The target was a bacterial MIP18 family-like domain-containing protein.

Target sequence: MKEDYSSLEDRIVSVLKRIYDPEIPVDIYELGLIYDIQVFHEKEVKIVMTLTTSNCPVADSLPIKVKEKVQSIEGIKKVDVILTFDPPWSREFMSEEARLELGML

Starting nanobody, numbered sequentially along the chain: QVQLVESGGGLVQAGGSLRLSCAASGSISSFFFNGWYRQAPGKQRELVATILSRGPPLYADSVKGRFTISRDNAKNTVYLQMNSLKPEDTAVYYCRHTAPLGSELIDYWGQGTQVTVSS

This is the structural model for those sequences.
Amino acid sequence: MKEDYSSLEDRIVSVLKRIYDPEIPVDIYELGLIYDIQVFHEKEVKIVMTLTTSNCPVADSLPIKVKEKVQSIEGIKKVDVILTFDPPWSREFMSEEARLELGML
Amino acid sequence: QVQLVESGGGLVQAGGSLRLSCAASGSISSFFFNGWYRQAPGKQRELVATILSRGPPLYADSVKGRFTISRDNAKNTVYLQMNSLKPEDTAVYYCRHTAPLGSELIDYWGQGTQVTVSS
Repeated sequence: MKEDYSSLEDRIVSVLKRIYDPEIPVDIYELGLIYDIQVFHEKEVKIVMTLTTSNCPVADSLPIKVKEKVQSIEGIKKVDVILTFDPPWSREFMSEEARLELGML
Repeated sequence: QVQLVESGGGLVQAGGSLRLSCAASGSISSFFFNGWYRQAPGKQRELVATILSRGPPLYADSVKGRFTISRDNAKNTVYLQMNSLKPEDTAVYYCRHTAPLGSELIDYWGQGTQVTVSS
């Protein structure tokens, strides 16, 4: 049963919604940069994420910021952030809210 | 060890429909990426459709509006519904699963299922 970990996932999502892409003024969760969140029994977390482009100048700093912010959540003992570009990000991954905020995309 | 088993291929007339299934067995019960790829004779393998654990599916332009990818997490199974089939859809179709293992991502591929669309 995964019921004990669902509230932790909600807290992780809440934290991710406060992290913004440095070039696009939308949080990384609504932008569709988070491909997966997995929470394990020992309060270990894996996050699979991407960037809007593989040549993003902040490719090194954003995954580190994600790790630091998620690891600061009370009860989390370890966070692994895995960056991938397969599949590459697409604007279709953005939430409806994100598309409304960006109107000009 | 994870094994992927495709099924649902076959011979169908142009305009017809097929539903492919890709069932995952073994120790992996959760994956973040599933994809269907196809390879026609003499061509390179190409992406047909993808689905992430989070977010909407994506499709190759050649199949948009005709194909639908979906997943059933309880069965560890991914489906490709193929409607309005054309002879150019003839190919071997492969499913791909990608899952995290440690700090890396590992790909698993099925053996392939033949789809043949006659005119």

All structures and binding effects described here were computed, and none was measured in a laboratory.

## Mutant 1: L105F

L105F, in the binder's CDR3, scored level with the starting design, which was kept. Leucine had rested against the target's strand residues V48, I82 and T84, and phenylalanine covered the same patch. The larger ring apparently fitted without adding anything useful.

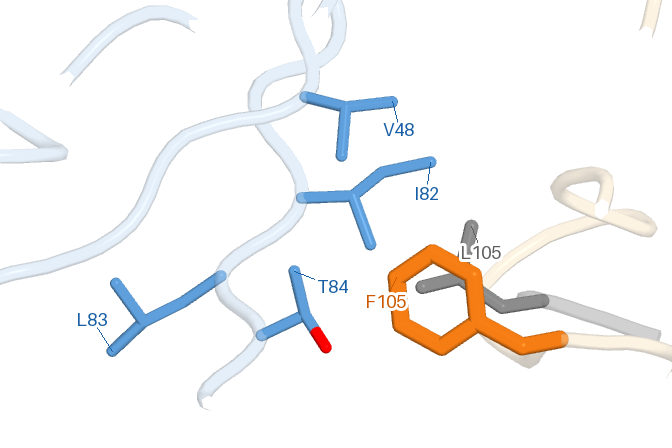
L105F beside target V48, I82, L83 and T84, with the old side chain gray, the new one orange and target residues blue. Each close-up shows one of several predicted models, with close polar atoms joined by dashes; the text goes by what most predictions agree on, which may be fewer bonds.

## Mutant 2: L52Y+L58R+L105M

L52Y+L58R+L105M scored far below the starting design and was dropped. In CDR2, L52 had touched target Y35, P87 and F93, while L58 had lain against target S90, E92 and F93. The mutant could not be placed reliably on the target, so its contacts were unknown and no single edit could be blamed.

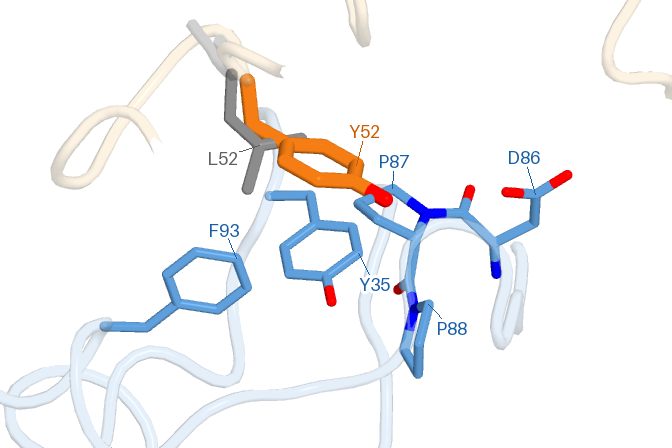
L52Y, overlaid on the earlier design's pose, with target Y35, D86, P87, P88 and F93.

## Mutant 3: L105I

L105I scored about the same as the starting design and was not adopted. Isoleucine kept the contact with target I82 but lost those with V48 and T84, suggesting that full coverage of this patch was not essential.

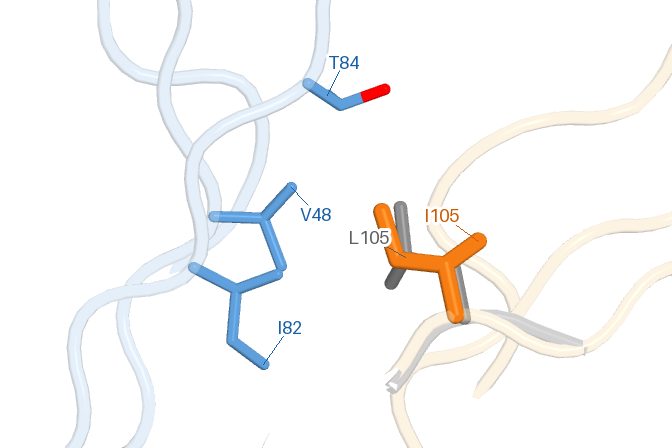
L105I with target V48, I82 and T84.

## Mutant 4: S30R+R54Y+G55T

S30R+R54Y+G55T scored above the starting design and became the best design so far. In CDR1, S30 had only grazed target Q38. Arginine formed a salt bridge with target D36 and hydrogen-bonded to the I37 backbone, while its own backbone bonded to Q38.

In CDR2, R54 had made a salt bridge with target E9 and a hydrogen bond to Y29. Tyrosine hydrogen-bonded to E9 instead and laid its ring against Y29, D36 and I37. Binder G55 had made no lasting contact, whereas threonine reached target G32 and F93. The added contacts plausibly outweighed a lost hydrogen bond from binder S53 to the target's Y35 backbone, though the credit belonged to the edits as a group.

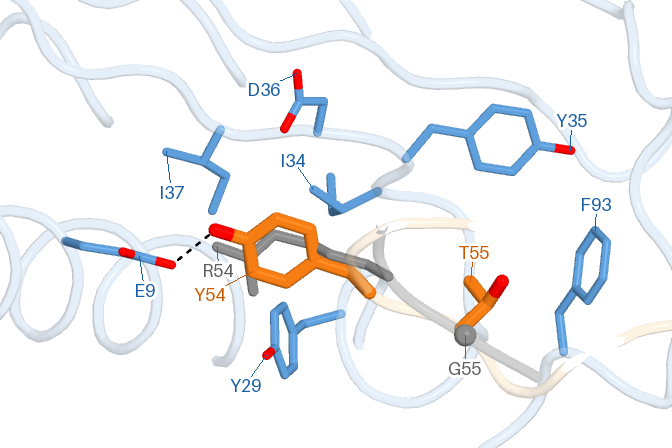
R54Y+G55T with target E9, Y29, I34, Y35, D36, I37 and F93.

## Mutant 5: S53D+R96N+L105Y

S53D+R96N+L105Y scored far below the best design so far and was discarded. No trustworthy binding arrangement emerged. Binder S53 had sat near target D36, where another acid might be repelled, and R96 in CDR3 had formed a salt bridge with target D86 that neutral asparagine could not replace. Either change, or the tyrosine at 105, could have contributed.

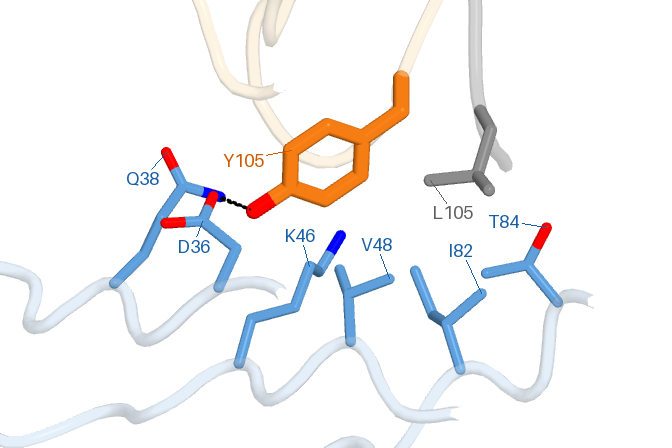
L105Y with target D36, Q38, K46, V48, I82 and T84.

## Mutant 6: L58E

L58E scored below the best design so far and was not kept. Glutamate gained a hydrogen bond to target S90 and still touched F93, but lost leucine's packing against S90 and E92. A negative charge near the acidic E92, replacing a nonpolar side chain, probably cost more than the new bond returned.

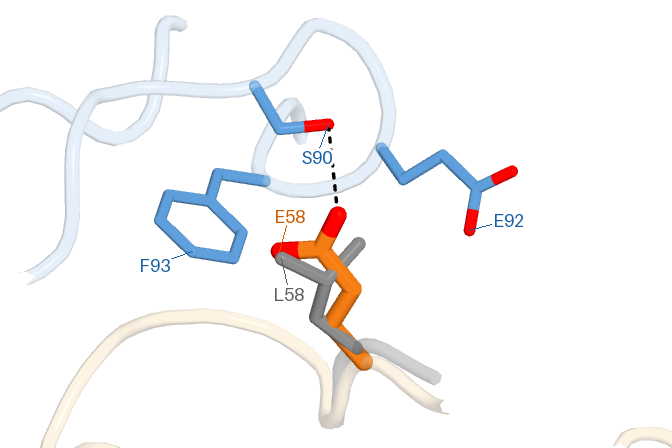
L58E with target S90, E92 and F93.

## Mutant 7: F32T

With F32T, in CDR1, the mutant scored on a par with the best design so far, which stood. Phenylalanine had covered target Y35, D36 and V48. The smaller threonine lost Y35, kept the other two and hydrogen-bonded to D36, which may have made up for the missing ring.

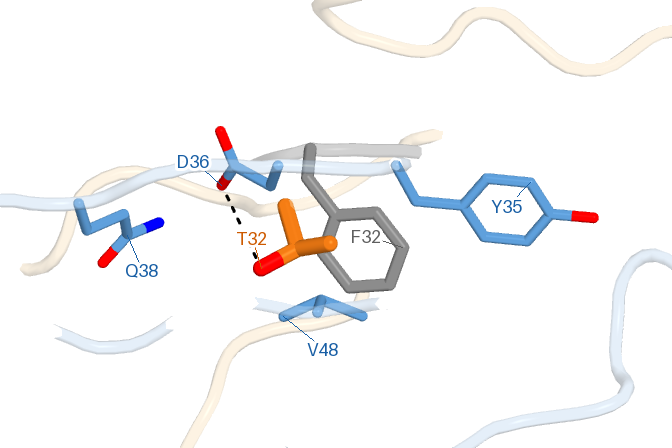
F32T with target Y35, D36, Q38 and V48.

## Mutant 8: R30F

R30F scored even with the best design so far and was set aside. Phenylalanine gave up the salt bridge to target D36 and the hydrogen bond to I37, keeping only the backbone bond to Q38. Elsewhere, binder Y54 gained contact with target Y35, and binder P100 with target V48. The salt bridge thus seemed dispensable, and was unlikely to explain mutant 4's gain alone.

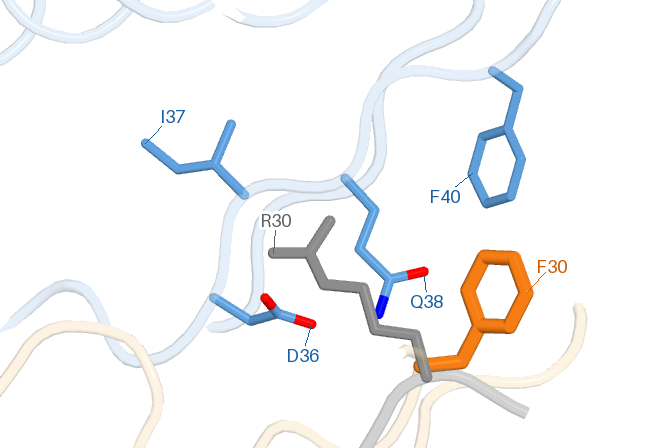
R30F with target D36, I37, Q38 and F40.

## Mutant 9: P100L

P100L, in CDR3, scored above the best design so far and took its place. Proline had touched target Q38 and K46. Leucine kept K46 and extended to the hydrophobic V48 and I82, so better burial of this strand surface was the likely benefit. The gain came even though binder R30 lost its backbone bond to target Q38 and binder D107 moved near the like-charged target D86.

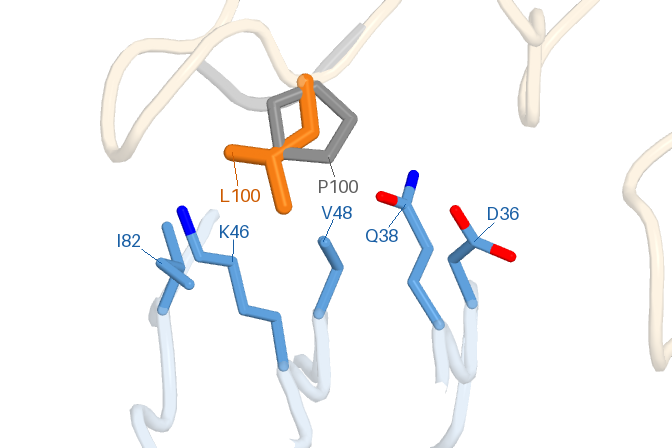
P100L with target D36, Q38, K46, V48 and I82.

## Mutant 10: T98Q

T98Q scored much like the best design so far and was not retained. This CDR3 threonine had no consistent contact with the target, and the longer glutamine only brushed target D86 and P87, probably too lightly to matter.

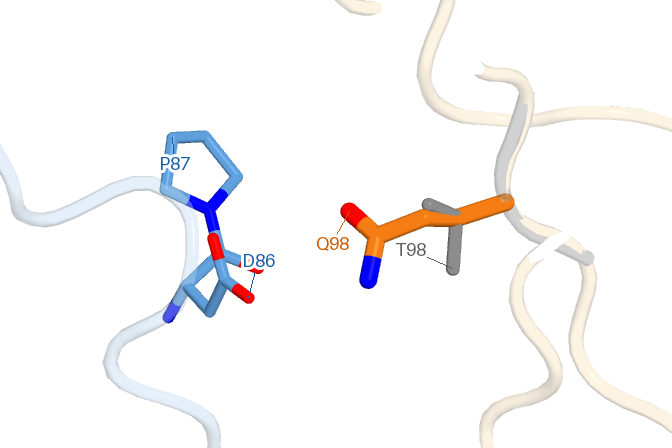
T98Q with target D86 and P87.

## Mutant 11: F33Y+P57Y+G102E

Together, F33Y+P57Y+G102E scored level with the best design so far, and none was carried forward. In CDR1, Y33 rested on target P87 as phenylalanine had. In CDR2, Y57 lost proline's faint contact with target E92.

In CDR3, G102 had hydrogen-bonded through its backbone to target K46, whereas glutamate scarcely met that lysine despite their opposite charges. Binder S103 picked up hydrogen bonds to target K46 and D80, while binder L58 lost contact with target S90. These shifts may have cancelled out.

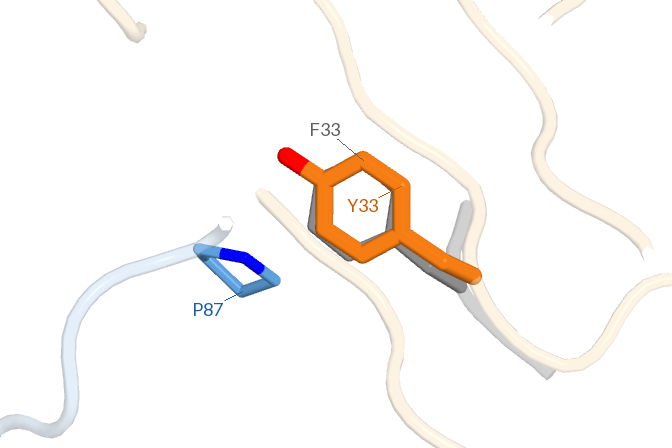
F33Y with target P87.

## Mutant 12: Y54R+T55V+L58N

Y54R+T55V+L58N scored about equal to the best design so far, which stayed in place. Arginine restored the salt bridge with target E9 and touched Y35 and I37, but lost tyrosine's contacts with Y29 and D36. Valine met target G32 and F93 just as the similarly shaped threonine had. Asparagine kept target E92 and F93 but not S90.

Binder S53 and S103 gained hydrogen bonds, while binder L100 and L105 lost contact with target V48. A neutral polar residue was therefore tolerated at 58, at least in this combination, consistent with charge having been the trouble in L58E.

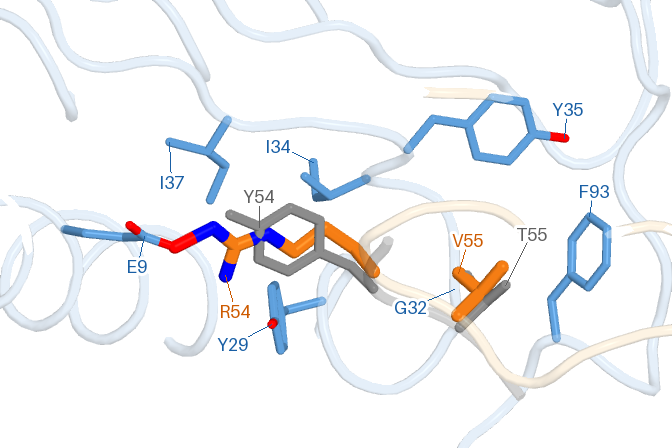
Y54R+T55V with target E9, Y29, G32, I34, Y35, I37 and F93.

## Mutant 13: L105I

Tried again with leucine now at binder position 100, L105I scored alongside the best design so far and was left out. Isoleucine touched target I82 and T84 but not V48. Once more, the exact shape of this hydrophobic side chain seemed to matter little.

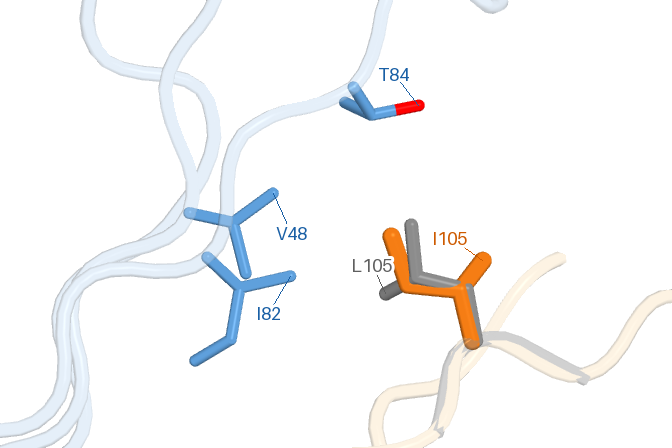
L105I against target V48, I82 and T84.

## Mutant 14: F33Y

On its own, F33Y scored neither above nor below the best design so far, so phenylalanine stayed. Either ring lay against target P87, a common pairing of an aromatic with proline, and the added hydroxyl found no partner on the target.

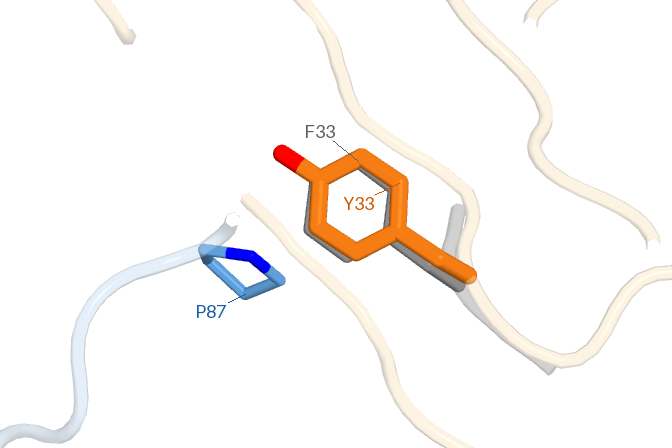
F33Y beside target P87.

## Mutant 15: L52M

L52M scored above the best design so far and replaced it. Methionine touched the same target residues as leucine, Y35, P87 and F93, so the contacts alone did not explain the gain. Its flexible, sulfur-containing side chain may have settled more snugly among those rings.

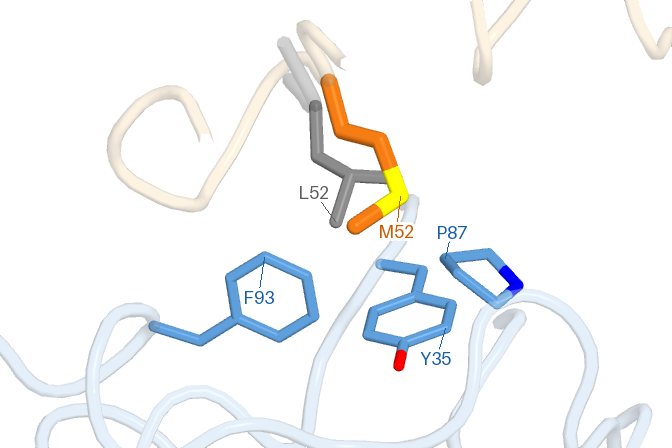
L52M with target Y35, P87 and F93.

## Mutant 16: L58P+Y59Q+S103V

L58P+Y59Q+S103V scored far below the best design so far and was rejected. Proline only skimmed target E92 and F93, where leucine had packed against both and against S90. Binder Q59, like the tyrosine before it, was marginal to the interface, grazing target E92 and R99. Valine turned S103's light contacts into packing against target D80.

A salt bridge from the binder's framework K64 to target E92 also disappeared. Proline may have distorted this stretch of the binder, although its effect was not isolated.

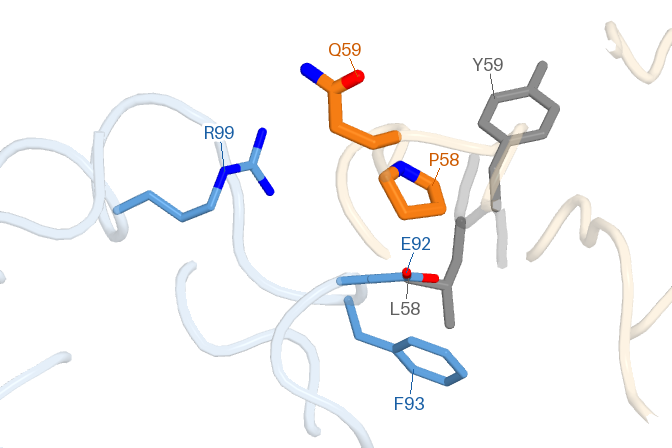
L58P+Y59Q with target E92, F93 and R99, with the old binder overlaid on the new pose.

## Mutant 17: T98Q

Repeated with methionine at binder position 52, T98Q scored the same as the best design so far and was not taken up. Glutamine again only just reached target D86 and P87, suggesting a position at the fringe of the interface.

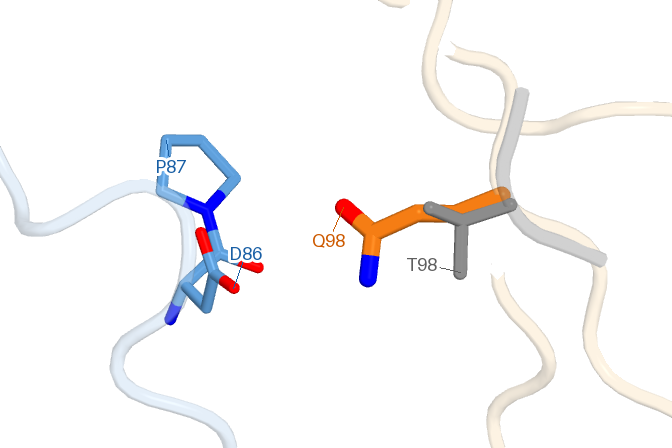
T98Q near target D86 and P87.

## What the predictions favored

The best design overall was mutant 15, carrying S30R+L52M+R54Y+G55T+P100L. It scored far above the starting design, and its interface was predicted with confidence.

Final sequence: QVQLVESGGGLVQAGGSLRLSCAASGSISRFFFNGWYRQAPGKQRELVATIMSYTPPLYADSVKGRFTISRDNAKNTVYLQMNSLKPEDTAVYYCRHTALLGSELIDYWGQGTQVTVSS

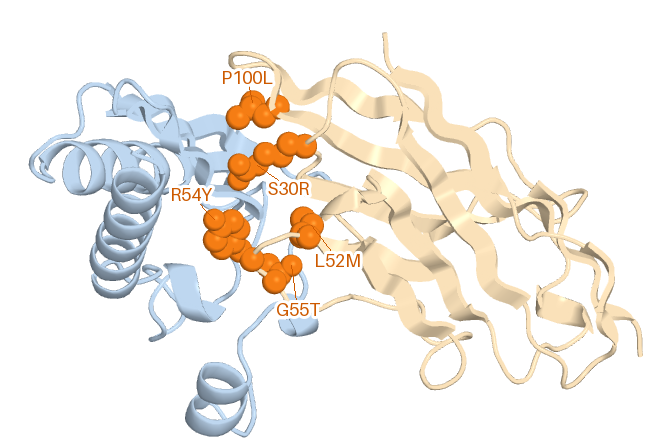
The final complex, with the target pale blue, the binder pale orange and side chains that differ from the start as orange spheres.

The predictions favored nonpolar coverage of two target surfaces. Around target Y35, P87 and F93, they preferred methionine to leucine at binder 52, supported by an aromatic at 33, P56, L58 and a small branched residue at 55. On the strand surface around target K46, V48 and I82, they preferred leucine to proline at binder 100, with leucine, isoleucine or phenylalanine serving equally at 105.

Polar contacts were more interchangeable. Binder 54 suited tyrosine or arginine, each able to pair with target E9 while packing against I37. Near target D36, binder 30 accepted arginine or phenylalanine, and 32 accepted phenylalanine or threonine. Binder R96 and K64 formed salt bridges with target D86 and E92 and appeared worth keeping, though neither was tested alone.

The clearest thing to avoid was glutamate at binder 58, beside target E92. Tyrosine at 52, aspartate at 53, proline or arginine at 58 and asparagine at 96 also warranted caution, but each appeared only within a combination that lowered predicted binding.